Researcher: The target is a DUF6933 domain-containing protein from Gimesia panareensis: MIFRLTHKLNQKLKTGSLDHLALDQNPFADWSCRLFSADRRQYILLSNTCSLYSCVMPGKGNPDAETFVENALDCLRDFTANDAHQWAFRNFIDPDRETVHFSKALNRSVTTSMNQLVECAQDLLIDNRLPPHEVGYRLNEHLLSCIAATKSDGYGTPRDAFQRMVDAKQVELET

The starting minibinder is: QKSKADKRADELFKRWRKRNPKRSKKRRRRIRRRFDKFYRRIRKKPKFDDDKLYKYLLRFLAIYR

A model of the two together, with the target as the first chain:
Amino acid sequence: MIFRLTHKLNQKLKTGSLDHLALDQNPFADWSCRLFSADRRQYILLSNTCSLYSCVMPGKGNPDAETFVENALDCLRDFTANDAHQWAFRNFIDPDRETVHFSKALNRSVTTSMNQLVECAQDLLIDNRLPPHEVGYRLNEHLLSCIAATKSDGYGTPRDAFQRMVDAKQVELET
Amino acid sequence: QKSKADKRADELFKRWRKRNPKRSKKRRRRIRRRFDKFYRRIRKKPKFDDDKLYKYLLRFLAIYR
Repeated sequence: MIFRLTHKLNQKLKTGSLDHLALDQNPFADWSCRLFSADRRQYILLSNTCSLYSCVMPGKGNPDAETFVENALDCLRDFTANDAHQWAFRNFIDPDRETVHFSKALNRSVTTSMNQLVECAQDLLIDNRLPPHEVGYRLNEHLLSCIAATKSDGYGTPRDAFQRMVDAKQVELET
Repeated sequence: QKSKADKRADELFKRWRKRNPKRSKKRRRRIRRRFDKFYRRIRKKPKFDDDKLYKYLLRFLAIYR
């Protein structure tokens, strides 16, 4: 399992020097993480690196890497369960928790997409006053060009991209 | 002078504003700026016809409902 940290998030979690790891062989187990602020409160965006499927958790209560991993997995468990993806969490996310690596961002495309998601999350937290655990459902409707299903679509959503990952895995297991 | 696409984008935002009357003026201005930024970005893509453009503008606005 890979958690990809920004420089600011790594300073908070104190993991040390970060390597630049290739995408995890299990795409369900690769998560890009970004610390951000809204209305003087800290939050962490957790985005699946391949699909940009996202949830938001409080930044407070994450003093180190081990606590962060536990809190992030708790957030992902609750979020996926409430979004009809408990099967993906139980079978492809949670089992990989036994081996955790911290890494730099995969590439600029992921970073650019997450910048757009952070801007949207800030508006939802400040103006809509959503609790952090409800923000992801709307973020996952955000149009992003890097996750388009086809070139002619031009854009896709994290919800649809993650669903394609789940569907592809179900087909693979049935063959 | 505003194009046909510009006028329709403005009408889509005005319709969204009417359906979301509880939003503050400050919030509507912020969402308008993000909507205009998104519109300018996707309008430049030559592979989009008008129906796809307006479908995506509506999906953008649905996030801020």

Modeller: All structures and binding changes discussed here are computational predictions rather than experimental observations.

Researcher: The first step is R27D/R59V/Y64W. Binder R27 rests against target D127, R59 against target L143, and Y64 against target C120 and D123. What happens?

Modeller: Predicted affinity decreases sharply, so the start remains the baseline. No reliable binding arrangement emerges. Aspartate may repel target D127, but the three mutations cannot be judged separately.

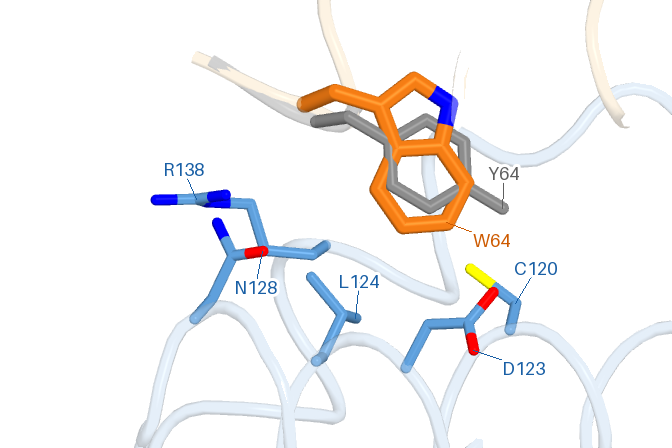
Y64W is shown with the old side chain gray, the new one orange, and target C120, D123, L124, N128 and R138 blue. In every panel, a dashed line is a polar contact in that particular model; the text goes by what most predictions agree on, which may be fewer bonds.

Researcher: What about K26R/R65N? Binder K26 has no lasting contact, while R65 hydrogen-bonds through its backbone to target N128 and R138.

Modeller: Predicted affinity increases, and this becomes the baseline. Binder R26 stays unengaged and N65 keeps both bonds. Removing a positive charge beside target R138 probably eases repulsion.

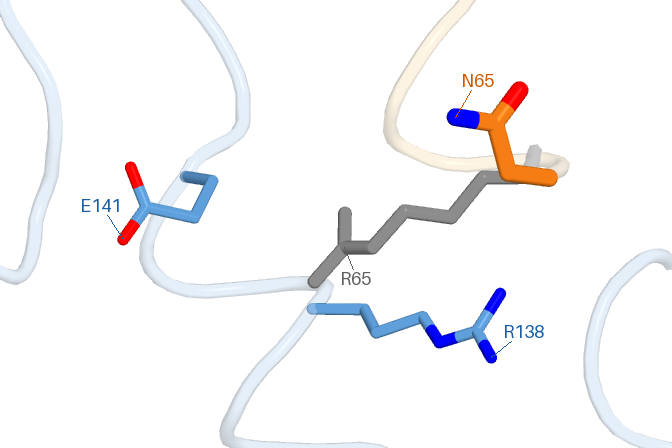
R65N appears with target R138 and E141.

Researcher: Next is R15E/R27H/R30T. Binder R15 makes no steady contact; in helix 2, R27 and R30 form salt bridges with target D127 and D123, respectively.

Modeller: These are predicted to stabilize the complex and are kept. Binder H27 touches target D127 and hydrogen-bonds to target N128, T30 only grazes the surface, and E15 stays free. Both bridges go, but relieving repulsion near target R129 may compensate.

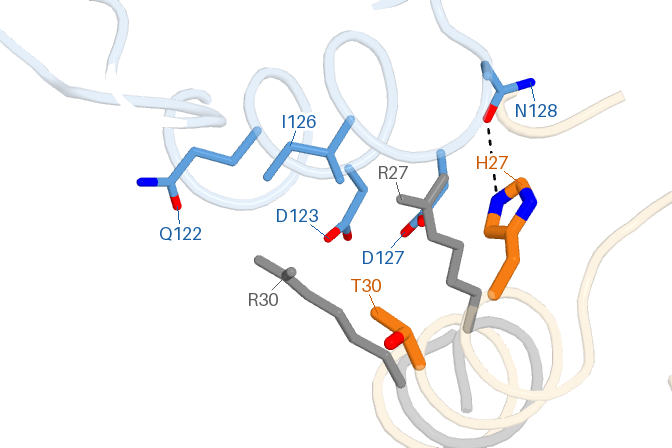
R27H and R30T are shown with target D123, D127 and N128.

Researcher: And F48W/Y56V? Binder loop residue F48 covers target D153, G154 and Y155. Y56, in helix 3, contacts target L143 and Y155 and hydrogen-bonds to the target's D153 backbone.

Modeller: Predicted affinity decreases greatly. Binder W48 retains only target Y155, V56 only target L143, and F38 loses target Y155. Valine probably leaves a gap, and it has no hydroxyl for bonding.

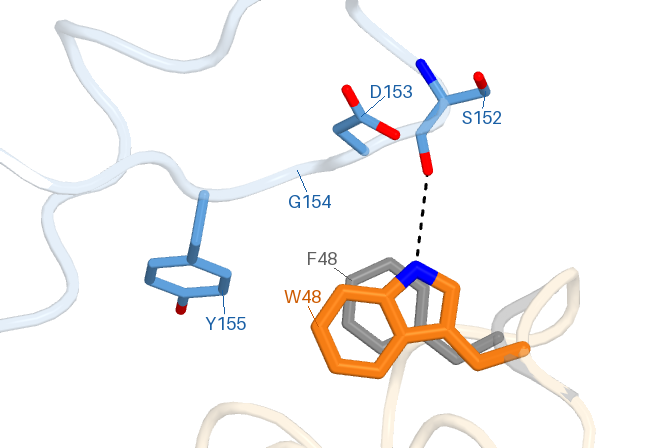
F48W appears beside target S152 through Y155.

Researcher: How does H27R/F38Y/I42F fare? Along binder helix 2, H27 meets target D127 and N128, F38 target L143 and Y155, and I42 target Y155.

Modeller: It is predicted to destabilize the complex strongly. Binder R27 and F42 keep those contacts, but Y38 merely brushes target L143, and bonds to the target's S152 and D153 backbone disappear. The bulkier aromatics may disturb this patch, despite new contacts from binder R41 and R59.

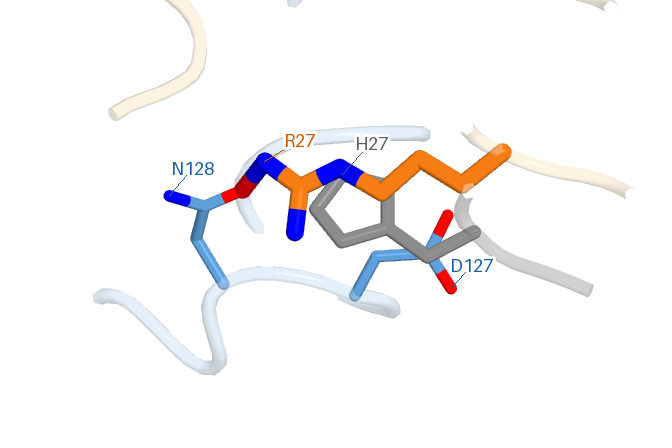
H27R is drawn with target D127 and N128.

Researcher: Then R23Y/F48S? Binder R23, in a loop, grazes target N128, and F48 lies over target D153 through Y155.

Modeller: There is a large decrease in predicted affinity. Binder Y23 contacts target D127 and hydrogen-bonds to target N128, but S48 loses touch. Serine is probably too small and polar to cover the target's tyrosine.

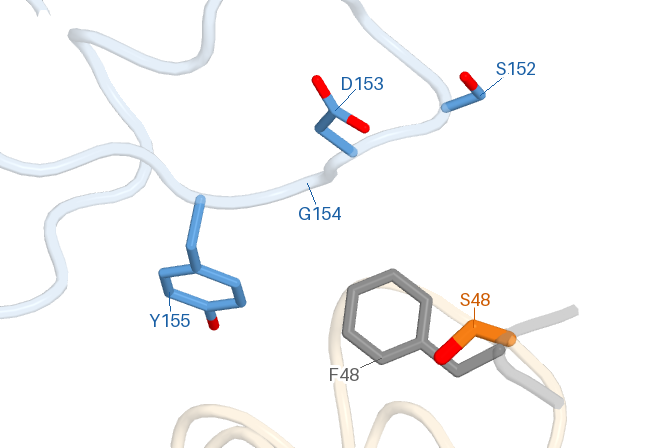
F48S is shown with target S152 through Y155.

Researcher: Consider F38N/R41N/Y64W. Binder F38 touches target L143 and Y155, R41 hydrogen-bonds to target Q116, and Y64 meets target C120, D123 and N128.

Modeller: Predicted affinity decreases steeply, with no dependable placement of the binder. Losing a hydrophobic ring at 38 or enlarging the one at 64 could be responsible.

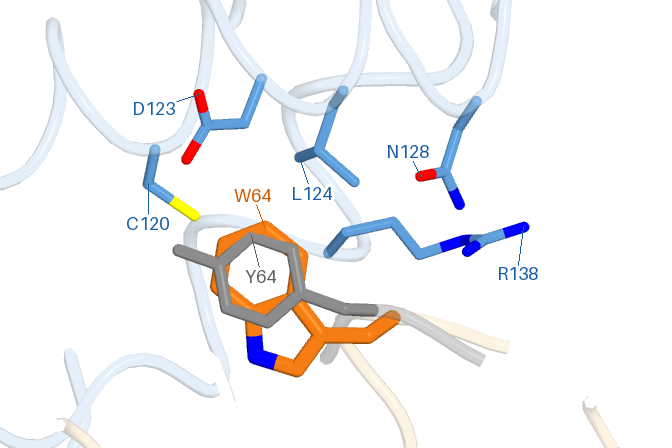
Y64W appears among target C120, D123, L124, N128 and R138.

Researcher: What of F38Y/R59Q/I63V? Binder F38 touches target L143 and Y155, R59 target L143, and I63, in helix 3, target L124, R138, E141 and H142.

Modeller: The set is predicted to destabilize the complex greatly. Binder Q59 keeps target L143, but Y38 loses it, and V63 no longer reaches target L124 or H142. Poorer packing at both sites is the likely cost.

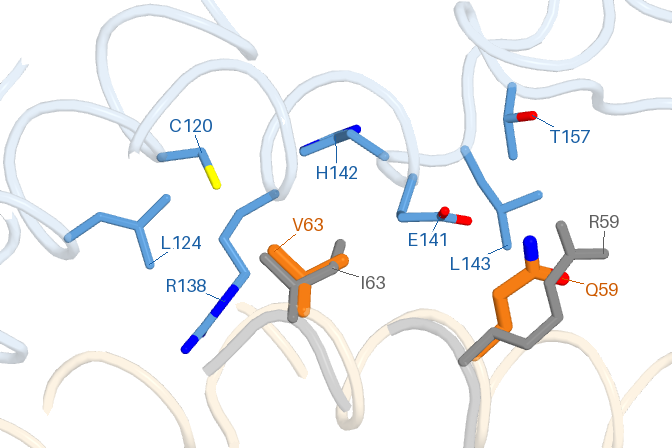
I63V and R59Q are drawn with target L124, R138, E141, H142 and L143.

Researcher: And I42F/K52E/N65H? Binder I42 touches target Y155, K52 hydrogen-bonds to the target's S152 backbone, and N65 to target N128 and R138.

Modeller: Predicted affinity decreases sharply, and the structure is too uncertain to assign contacts. One possibility is that glutamate is repelled by target D153.

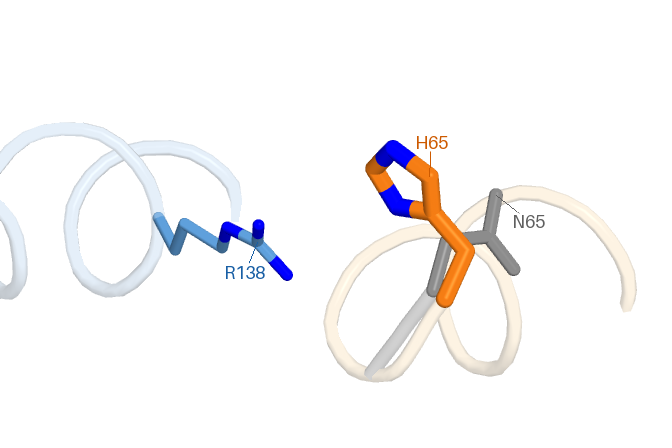
N65H is shown beside target R138.

Researcher: Next is F38K/Y64L, replacing the binder rings that lie against target L143 and Y155 and against target C120 and D123.

Modeller: This is predicted to destabilize the complex severely, leaving no trustworthy arrangement. Lysine probably suits the hydrophobic patch poorly, and leucine may not fill a ring's place.

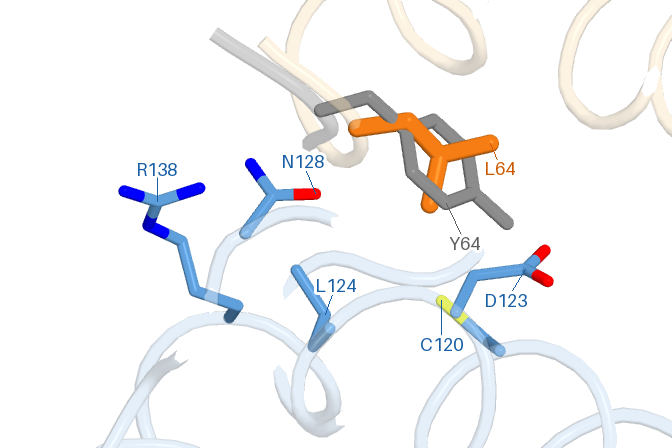
Y64L appears with target C120, D123, L124, N128 and R138.

Researcher: What about I42L/R59Y? Binder I42 touches target Y155, while R59 touches target L143 near the target's positive R159.

Modeller: Predicted affinity is essentially unchanged, so the baseline stays. Both replacements keep their packing partners, suggesting that they offer comparable nonpolar surface.

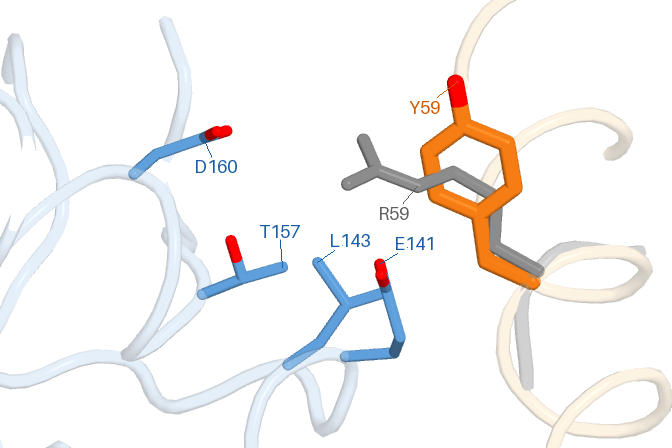
R59Y is drawn with target E141, L143, T157 and D160.

Researcher: And K52R/R59H/N65H? Binder K52 bonds to target S152, R59 leans on target L143, and N65 bonds to target N128 and R138.

Modeller: Predicted affinity decreases. Those contacts all survive, and binder H59 adds a hydrogen bond to the target's E141 backbone, so the contacts do not explain the loss.

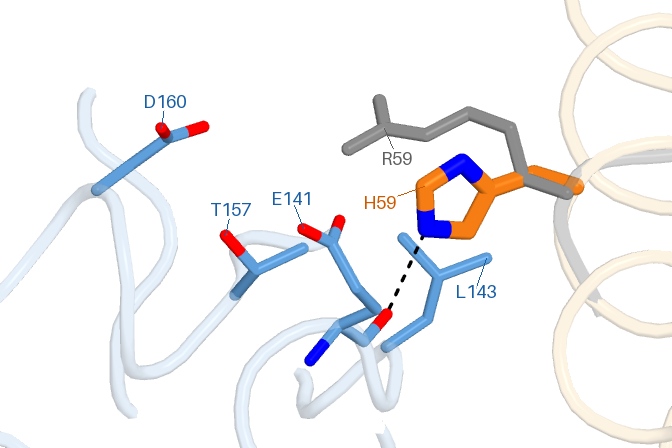
R59H appears with target E141, L143, T157 and D160.

Researcher: How about R34P/N65S? Binder R34 forms salt bridges with target E119 and D123, and the N65 backbone bonds to target N128 and R138.

Modeller: The pair is predicted to destabilize the complex. Binder P34 hardly reaches target D123, and S65 keeps only target R138. Proline may also distort helix 2.

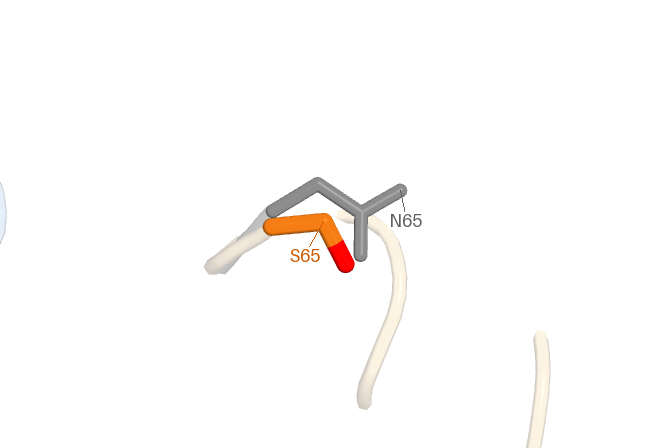
N65S is shown with no target residue close enough to draw.

Researcher: Then A5L/T30R/F48L? Binder A5 has no stable contact, T30 skims target D123 and D127, and F48 covers target D153 through Y155.

Modeller: Predicted affinity holds about level, and the baseline stands. Binder L5 stays unengaged, R30 bridges to both aspartates, and L48 keeps only target Y155. Gains and losses may cancel, or each may matter little.

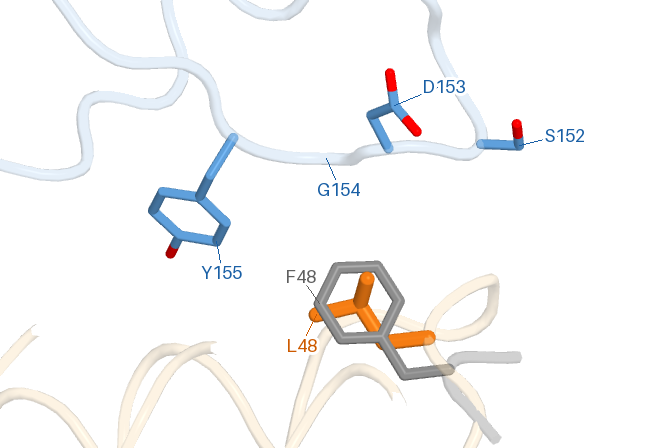
F48L is drawn beside target S152 through Y155.

Researcher: What does R23K/R34L do? Binder R23 just reaches target N128, while R34 pairs with target E119 and D123.

Modeller: Predicted affinity increases, making this the baseline. Binder K23 hydrogen-bonds to target N128, L34 rests on target E119 without the bridges, and H27 and T30 engage target D123. Leucine may support the helix better than proline, though its contribution is not isolated.

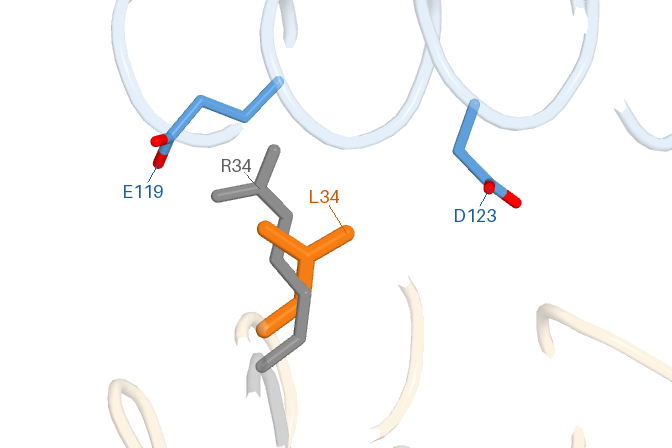
R34L appears with target E119 and D123.

Researcher: And F38Y/F60I? Binder F38 sits against target L143 and Y155, while F60, in helix 3, lightly touches target H142 and L143.

Modeller: Predicted affinity decreases greatly. Binder I60 contacts target L143, but Y38 switches to target H142 and hydrogen-bonds there. Each F38Y design loses some original packing, suggesting that the hydroxyl fits poorly.

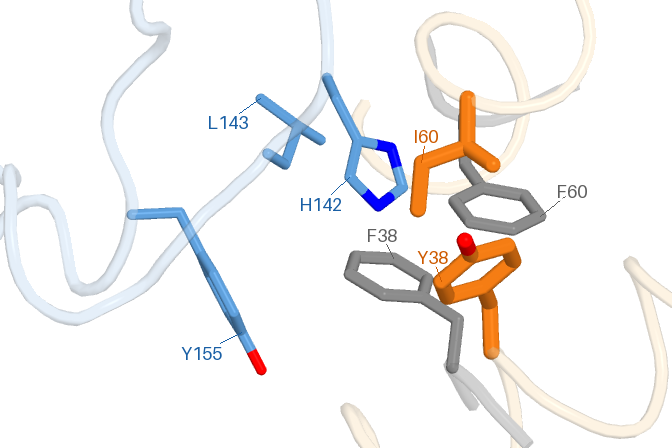
F38Y and F60I are shown with target H142, L143 and Y155.

Researcher: Next is F48L/K55E/Y64F. Binder F48 covers target D153 through Y155, K55 has no persistent partner, and Y64 meets target C120 and D123.

Modeller: Together they are predicted to stabilize the complex and join the baseline. Binder L48 keeps target Y155, E55 stays free, F64 keeps both partners, and F60 now settles against target C120 and H142. Dropping the hydroxyl may allow closer packing, but the credit is shared.

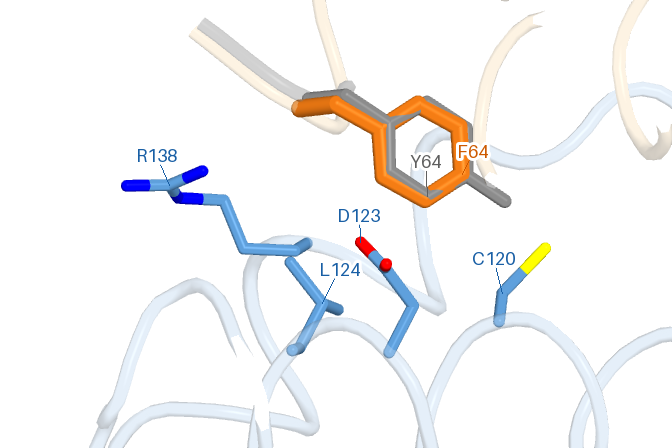
Y64F is drawn with target C120, D123, L124 and R138.

Researcher: What about R59V/F64M? Binder R59 lies along target L143, and F64 against target C120 and D123.

Modeller: A large decrease in predicted affinity follows. The binder shifts, with V59 only skimming target L143 and Y155, and M64 moving to target H142. The ring and the longer side chain at 59 probably help position helix 3.

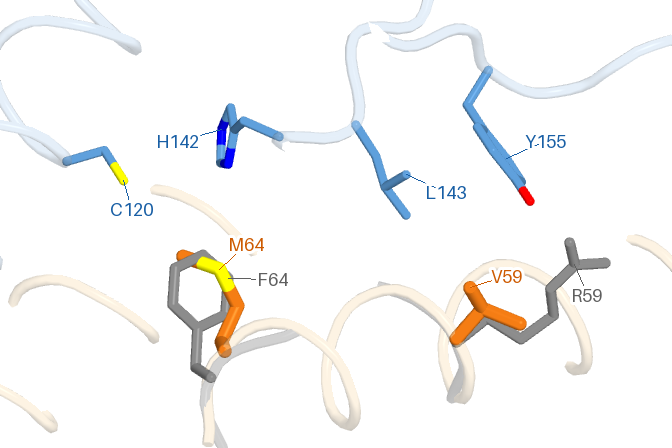
F64M and R59V appear with target C120, H142, L143 and Y155, with the old binder overlaid on the new placement.

Researcher: And I31N/R41I? In binder helix 2, I31 grazes target D123 and R41 rests on target Q116.

Modeller: This is predicted to destabilize the complex strongly. Binder N31 has no steady contact, I41 trades target Q116 for a backbone bond to target Y155, and H27 loses target D123 and N128. The helix may sit less well.

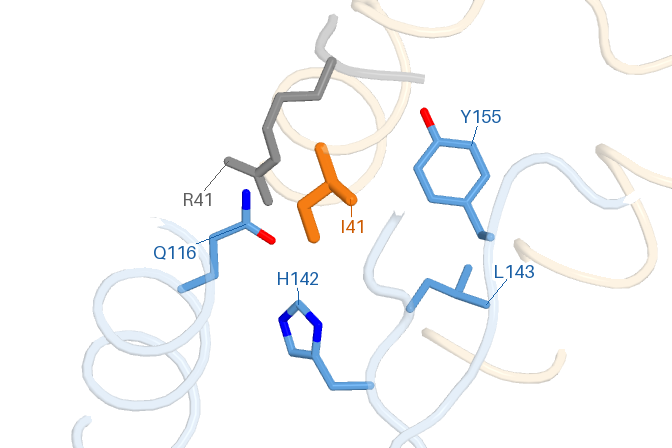
R41I is shown with target Q116, H142, L143 and Y155.

Researcher: Which design is best overall?

Modeller: The one carrying R15E/R23K/K26R/R27H/R30T/R34L/F48L/K55E/Y64F/R65N. Its predicted affinity is far above the start's, and its interface is modelled with confidence: QKSKADKRADELFKEWRKRNPKKSKRHRRTIRRLFDKFYRRIRKKPKLDDDKLYEYLLRFLAIFN

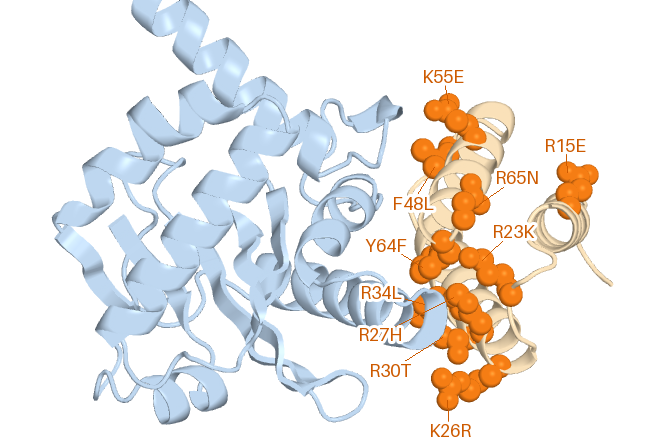
The final complex shows the target pale blue, the binder pale orange, and side chains changed from the start as orange spheres.

Researcher: So what does this target want from a binder?

Modeller: The predictions favor nonpolar cover over target L143 and Y155. On the binder, that means phenylalanine at 38, isoleucine or leucine at 42, leucine or phenylalanine at 48, arginine or tyrosine at 59, and tyrosine at 56, which also bonds to the target's backbone. Binder F60, I63 and F64 cover a second patch around target C120, R138 and H142.

Along the target's acidic E119, D123 and D127, binder H27, T30 and L34 are favored over the original arginines, although binder R26, R33 and K37 supply salt bridges in the final model. The predictions also favor binder K23 by target N128, R41 by target Q116, and neutral N65 by target R138.

They disfavor designs with tyrosine or polar residues at 38, serine or tryptophan at 48, valine at 56, 59 or 63, proline at 34, and tryptophan or nonaromatic residues at 64. Since every step combines mutations, these individual preferences remain inferences.